# Nanobody substitutions against a MarR family regulator

The target is a bacterial DNA-binding transcriptional regulator of the MarR family. Its site spans several helices and neighbouring loops, where hydrophobic side chains lie among polar and charged ones.

Target sequence: MAARNIRLANEAWEALSRAQALLAHELTEADIWGDLLPLEYGVLHALSNAPHGLRISELRDDALLITQPGMSRLVIRLEARGLVERGDDPDDARASRIRLTPDGLAAQQRVGAAVARHVAETMNRALDPGDLAVLRDLSSGLLASARNERAAARAAQARGRTRKPAAQKKTHVPDEDADHVEKGNTP

Starting nanobody (VHH) sequence: QVQLQESGGGLVQPGGSLRLSCAASGFTFRMYAMSWVRQAPGEGREWVSGIIAGDDITDYADSVKGRFTIARDNVKNTLYLLMDSLKSDDTAVYYCAKTLIFPGMIARSFVDSWGQGTQVTVSS

Co-folded model of the target and the binder:
């Protein structure tokens, strides 16, 4: 086990968390959203990176607030607005993939351009390109580490269940935000 | 600037009902997901219910499904928790929580701000 630098690690965490919260607040308050809510834009953005579509389970990741049934209701709302559509999943006939419609892509591109301009303005206000590259690389490292830990935990859980092969056992992991609650309120 | 102020707690008998309110100011309320979180004595905080940045997509912890209803009024900037069929296990301080969601990256729901909490006591 490596020794941990507790003070510096907590200082870095608090600085990152406070900066993220204030900048996200500025973005949310900006007059750029039109008739989209930020979560709706987030779904359209994820789909814009997946031209063959995503399953609802793939749209939901460990960072989302809502459960898989909640994501399903959000997708139904976006579909009713003509922004997304369902298609067949070529790898599983019982599943469907969600993809952008032409109207959904146009909405994503319009709001996405405004979001990109706002993010560029706020980030460049404080950081030069060298600092931005360092921030990107450090943040990517944290993200990769968190994803590896989640994958290892799922693999350990799956090995514990391989003696009893039942349908659909890996889809029952709860998506709760309990750890957000324990550390999200700082003065 | 951001303020969240819970009210409506109190002492109630088992099977009773309460309505909690959370008055919000200092931010554009309708743009944020909101949650109720509770903390029983000696326990960690437990997520109870959430409502996304609209007013029609909700979710609940299994322990409260069918008994509790979350609602929001985006005109009055108020979050509600309607609690029916209360049990002694529901005794806790209830907190209103404001949550951030990043565009382009659906970030982990980050509790940005908390209220002071309101005490709910069920005949304990």
């Amino acid at each position: 086990m490596a020794a941990r630098n507790i003070r510096l690690a907590n200082e870095a965490w608090e600085a990152l968390s406070r900066a993220q919260a204030l900048l996200a607040h500025e973005l949310t308050e900006a007059d750029i959203w039109g008739d989209l809510l930020p979560l709706e834009y987030g779904v359209l953005h994820a789909l814009s990176n997946a031209p063959h579509g995503l399953r609802i389970s793939e749209l939901r990741d460990d960072a989302l607030l809502i459960t898989q049934p909640g994501m399903s209701r959000l997708v139904i709302r976006l579909e009713a607005r003509g922004l997304v559509e369902r298609g067949d999943d070529p790898d599983d006939a019982r599943a469907s993939r969600i993809r952008l419609t032409p109207d959904g892509l146009a909405a994503q591109q319009r709001v996405g351009a405004a979001v990109a301009r706002h993010v560029a303005e706020t980030m460049n206000r404080a950081l030069d390109p060298g600092d931005l590259a360092v921030l990107r690389d450090l943040s990517s490292g944290l993200l990769a580490s968190a994803r590896n830990e989640r994958a290892a935990a799922r693999a350990a859980q799956a090995r514990g269940r391989t003696r009893k092969p039942a349908a659909q056992k890996k889809t029952h992991v709860p998506d709760e935000d309990a750890d957000h609650v324990e550390k999200g309120n700082t003065p | 600037q951001v303020q969240l102020q819970e009210s409506g707690g109190g002492l109630v008998q088992p099977g009773g009902s309460l309505r909690l309110s959370c008055a919000a100011s200092g931010f554009t309320f309708r743009m944020y997901a909101m949650s109720w979180v509770r903390q029983a004595p000696g326990e960690g905080r437990e997520w109870v219910s959430g409502i996304i940045a609209g007013d029609d997509i909700t979710d609940y912890a299994d322990s409260v499904k069918g008994r509790f209803t979350i609602a929001r009024d985006n005109v009055k900037n108020t979050l509600y928790l309607l609690m029916d069929s209360l049990k002694s296990d529901d005794t806790a301080v209830y907190y209103c929580a404001k949550t951030l969601i990043f565009p382009g990256m659906i970030a982990r729901s980050f509790v940005d701000s908390w209220g002071q909490g309101t005490q709910v006591t069920v005949s304990s």

Structures and outcomes alike are computed, not measured: each effect comes from comparing predicted interfaces. Numbering is sequential along each chain and follows no antibody scheme. Every substitution is made in the binder, on the best design so far, called the template.

## 1. I106V

How does predicted affinity change with I106V?

It holds steady. In CDR3, I106 rests against target helix residues G42 and V43. Valine, one carbon shorter, meets target D62 instead as the pose shifts, and binder S109 loses contact with target L65. The two arrangements appear comparable, and the template keeps I106.

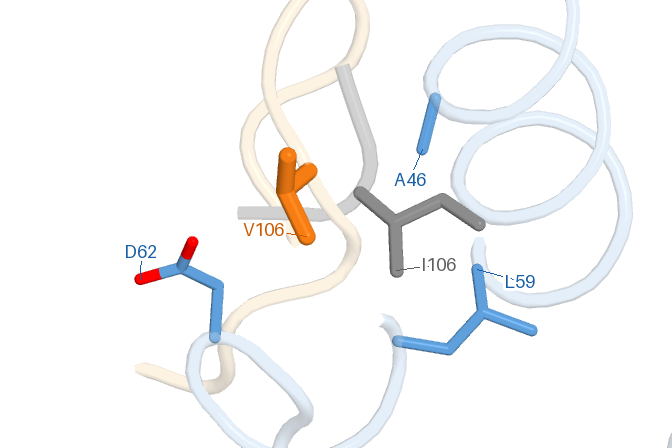
I106V near target A46, L59 and D62, with the old binder laid onto the new pose, the old side chain gray, the new one orange and target residues blue. Each close-up shows one of several predicted models, with close polar atoms joined by dashes; the discussion ignores those that don't recur across predictions.

## 2. T99L

Would T99L be expected to hurt how the binder sticks to the target?

No, it is predicted to help. This CDR3 position packs against target loop residue L65 before and after, while binder Y32 gains packing with target E29. Replacing a small, hydroxyl-bearing side chain with a larger hydrocarbon plausibly gives the target's leucine a better partner. T99L enters the template.

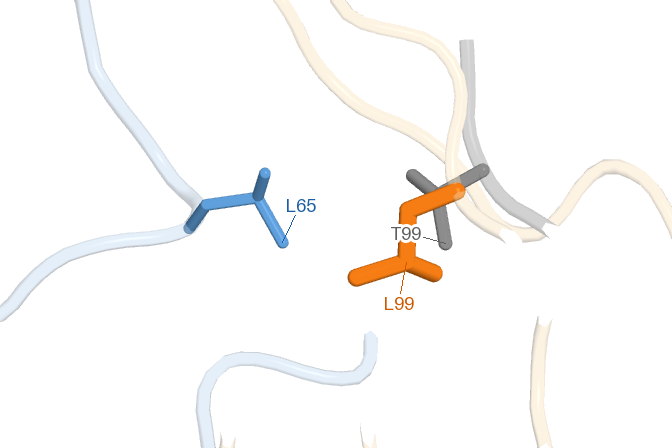
T99L beside target L65.

## 3. G104E

Would G104E strengthen the binder's modelled grip?

No, the predicted grip weakens. The backbone of G104, in CDR3, hydrogen-bonds to target H45. The glutamate design cannot be placed reliably, so its contacts are unknown. A charge may be awkward to accommodate here, though that is only an inference. G104 stays.

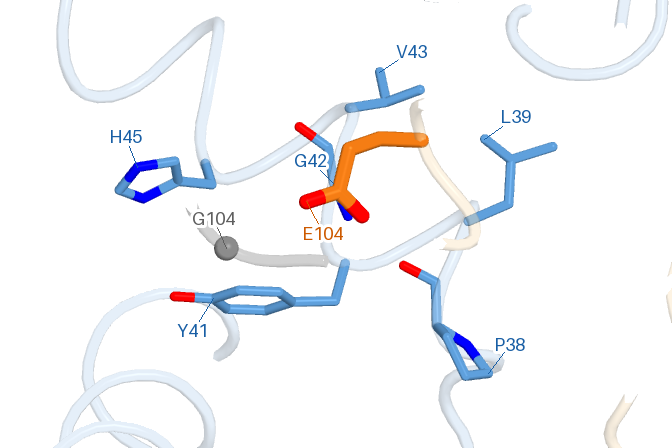
G104E laid onto the earlier design's pose, with target P38, L39, Y41, G42, V43 and H45.

## 4. Y32L

Does Y32L compromise predicted binding relative to the template?

Yes, it does. In CDR1, Y32 hydrogen-bonds to target H25 and E29 and lies against target T28 and E29. The leucine design has no dependable pose, but its side chain cannot form hydrogen bonds, which probably suits this polar stretch of helix poorly. The template retains Y32.

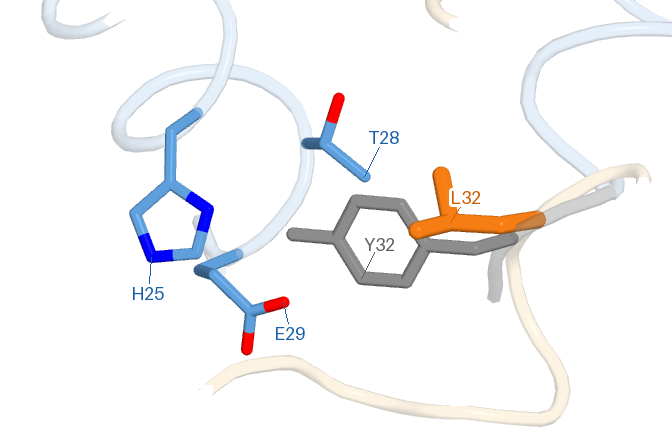
Y32L with target H25, T28 and E29.

## 5. I57T

Put plainly, does I57T help or harm predicted binding?

It harms it greatly. I57, in CDR2, leans on target R73 and R77, whose charged tips sit on hydrocarbon stems. Threonine keeps isoleucine's branching but is smaller and more polar, so it may cover those stems less well. No trustworthy pose is available to check this. I57 stays.

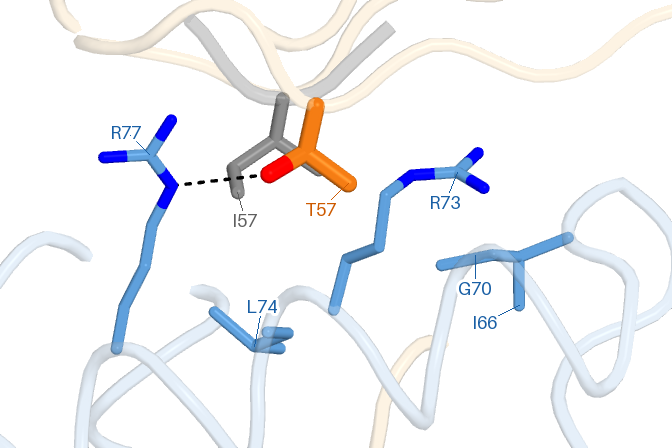
I57T among target I66, G70, R73, L74 and R77.

## 6. A53K and F110G

Is the design with A53K and F110G predicted to outperform the template?

No, it underperforms in computed binding. The backbone of A53, in CDR2, hydrogen-bonds to target R77, while F110, in CDR3, only grazes target Q20, A21 and A178. Lysine could be repelled by the arginine, and glycine could loosen CDR3. With an uncertain pose and both changes made together, neither can be singled out, and neither is kept.

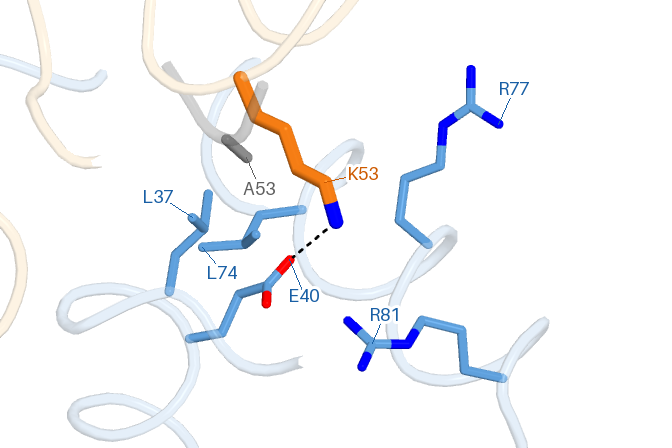
A53K near target L37, E40, L74, R77 and R81.

## 7. G104A

What happens to predicted affinity with G104A?

It falls. Alanine adds just a methyl group and could in principle keep the backbone hydrogen bond that G104 makes to target H45. The design has no reliable pose, however, and the contacts leave the loss unexplained. The template is unchanged.

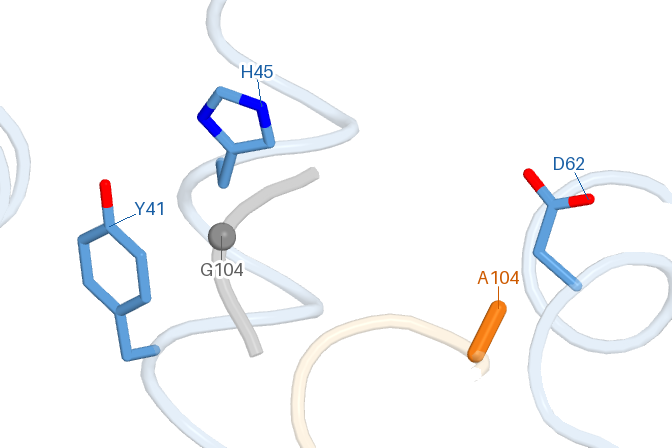
G104A overlaid on the earlier design's pose, with target Y41, H45 and D62.

## 8. R30A and G104F

Would R30A together with G104F hurt modelled binding?

Yes, the pair is predicted to hurt. R30, in CDR1, only brushes target L37, while G104 holds its backbone bond to target H45. The pair removes a charge from one loop and adds a bulky ring to another, and the resulting placement is uncertain. Either change could be responsible, and both are dropped.

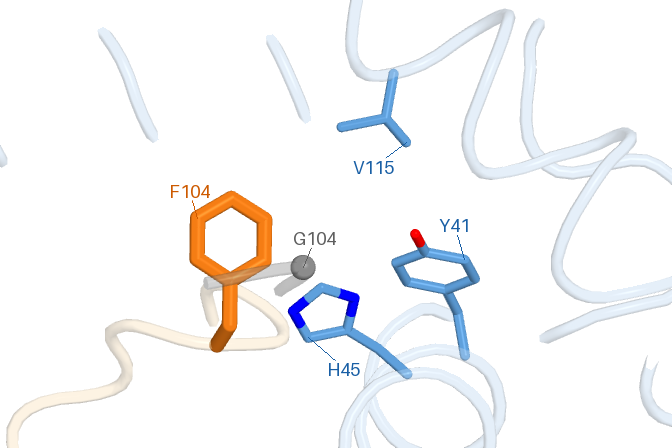
G104F with target Y41, H45 and V115.

## 9. G104L

Would G104L tighten the predicted hold on the target?

No, predicted binding stays roughly where it was. Leucine preserves the backbone hydrogen bond to target H45 and adds packing against target V115, with no clear benefit. Since leucine is tolerated where the smaller alanine is not, neither lack of room nor a strict need for glycine explains this position. The template keeps G104.

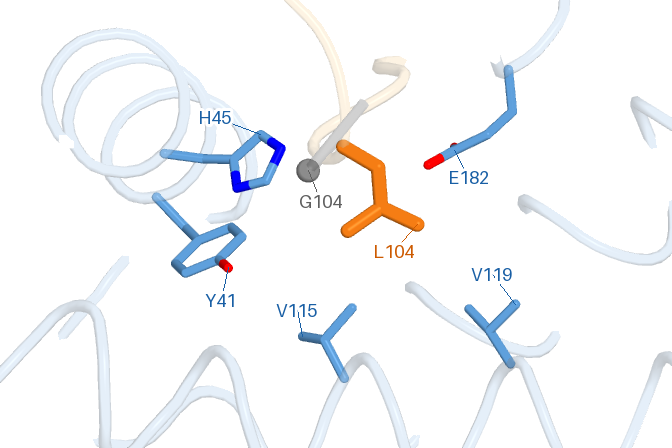
G104L with target Y41, H45, V115, V119 and E182.

## 10. A107S and F110N

Do A107S and F110N together compromise computed binding?

Yes, the design is predicted to bind less well than the template. Both CDR3 residues start with only light contact: A107 with target A63, and F110 with target Q20, A21 and A178. Polar replacements may be costly to shield from water, or may reshape the loop. No credible pose emerges and the effects cannot be separated. Neither substitution is carried forward.

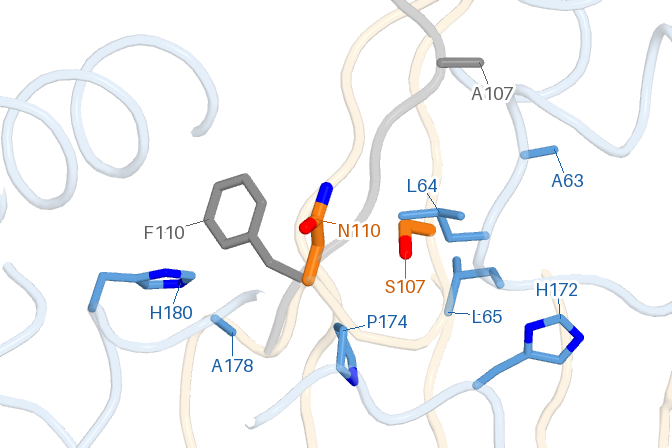
A107S and F110N laid onto the earlier design's pose, with target A63, L64, L65, H172, P174, A178 and H180.

## 11. I57Y

Is I57Y expected to help or harm binding?

It harms predicted binding severely. Tyrosine often pairs well with arginine, yet putting it in place of the isoleucine against target R73 and R77 leaves no convincing pose. Both smaller threonine and larger tyrosine fare badly, which suggests that this spot prefers a nonpolar side chain of about isoleucine's size. I57 remains.

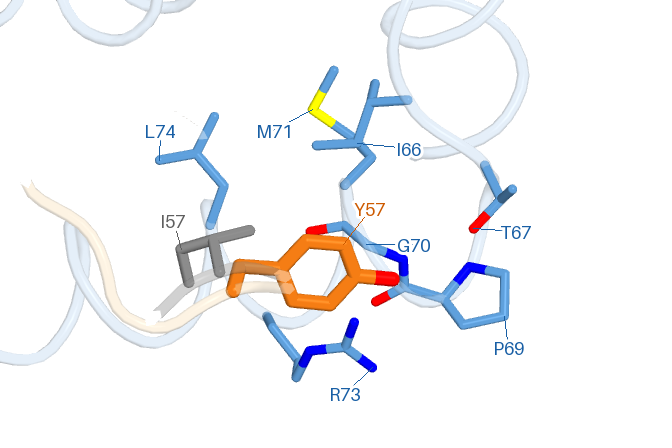
I57Y superimposed on the earlier design's pose, with target I66, T67, P69, G70, M71, R73 and L74.

## 12. I101V

Does the I101V design outperform the template in predicted binding?

No, they perform alike. I101, in CDR3, packs against target L39, whereas the shorter valine only skims target T28 and P38. The pose shifts, and binder I52 loses its packing with target L65. The contacts do not explain why these losses cost so little. I101 stays in the template.

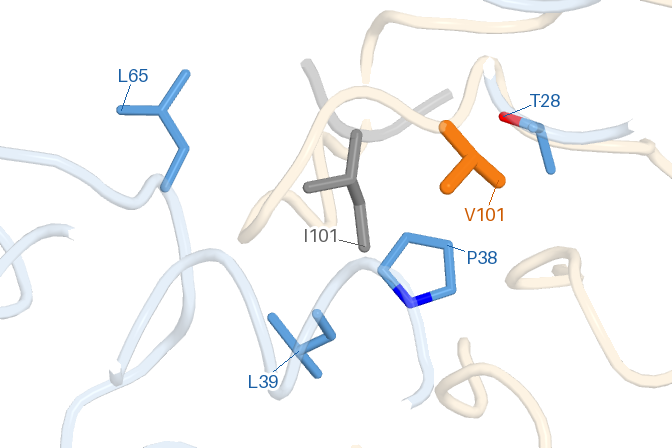
I101V near target T28, P38, L39 and L65.

## 13. A107I

How does predicted affinity respond to A107I?

It rises sharply. Where alanine scarcely reaches target A63, isoleucine packs against target L39, G42, V43 and L64. The larger branched side chain probably fills a hydrophobic patch between helix and loop that a methyl group cannot cover.

The pose also shifts, so other contacts may contribute. Binder M31 gains packing with target L37, binder Y32 does so with target H25, and framework R45 forms a backbone-to-backbone hydrogen bond with target V173. Binder I52 and P103 lose contact with target L65 and L27, respectively. A107I joins T99L in the template.

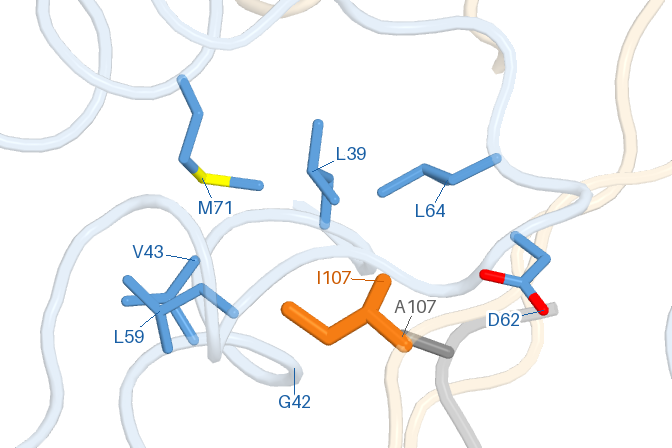
A107I among target L39, G42, V43, L59, D62, L64 and M71.

## 14. F27V

Would F27V hurt how well the binder is predicted to stick?

No, it likely has no real effect. Either residue at this CDR1 position makes only glancing contact with target H25 and E29, so the ring seems to add little. Elsewhere, binder I57 gains packing with target G70, and binder S109 gains a hydrogen bond to the backbone of target L64. Binder M31 and Y32 lose their packing with target L37 and H25, respectively, and binder R45 loses a salt bridge to target D175. These changes may offset one another. F27 is retained.

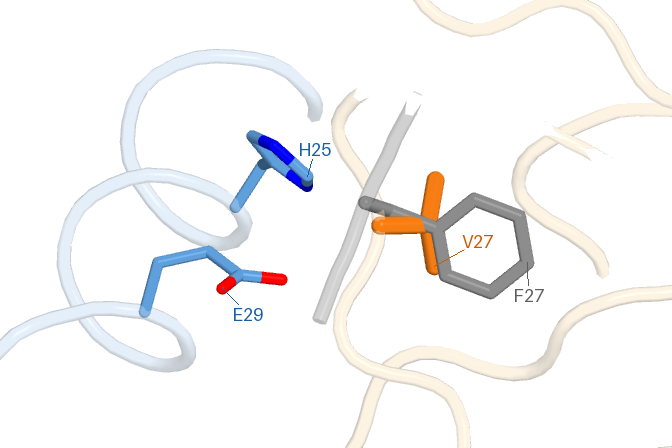
F27V beside target H25 and E29.

## 15. I101V and F102L

Would I101V together with F102L strengthen the modelled grip?

Yes, predicted binding strengthens. In CDR3, V101 keeps isoleucine's contact with target L39. F102 lies against target Q20 and A24, while L102 keeps only the Q20 contact, and binder I107 loses its packing with target L64. The contacts alone do not explain the gain, though smaller side chains may let the loop settle more comfortably.

I101V alone makes little difference in design 12, but that template lacks A107I, so the credit here belongs to the pair. Both substitutions are kept.

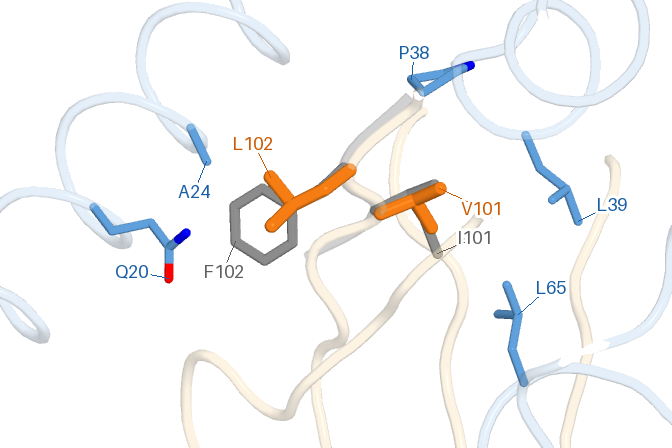
I101V and F102L with target Q20, A24, P38, L39 and L65.

## What the predictions favor

The best design overall is design 15, which carries T99L, I101V, F102L and A107I. It is predicted to bind far better than the start, and its interface is modelled with confidence.

Its sequence: QVQLQESGGGLVQPGGSLRLSCAASGFTFRMYAMSWVRQAPGEGREWVSGIIAGDDITDYADSVKGRFTIARDNVKNTLYLLMDSLKSDDTAVYYCAKLLVLPGMIIRSFVDSWGQGTQVTVSS

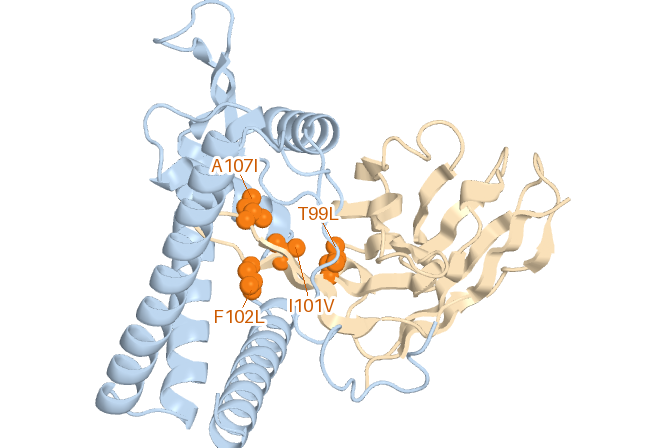
The whole final complex, with the target pale blue, the binder pale orange and the side chains that differ from the start as orange spheres.

The predictions favor aliphatic CDR3 side chains against the target's hydrophobic surface, above all isoleucine at binder position 107, facing target L39, G42 and V43, and leucine at 99, facing target L65. More bulk is not always better, since the smaller valine and leucine are favored together at binder positions 101 and 102.

Around these, the predictions favor keeping binder I57 against target R73 and R77, and binder Y32 hydrogen-bonded to target H25 and E29. Binder D56 and D59 form modelled salt bridges with the same arginines, though no substitution tests them.

The predictions weigh most heavily against threonine or tyrosine at binder position 57, and also against leucine at 32 and glutamate or alanine at 104. A53K with F110G, R30A with G104F, and A107S with F110N are disfavored as pairs. F27V, G104L and I106V are each tolerated in the template tested, but bring no predicted gain.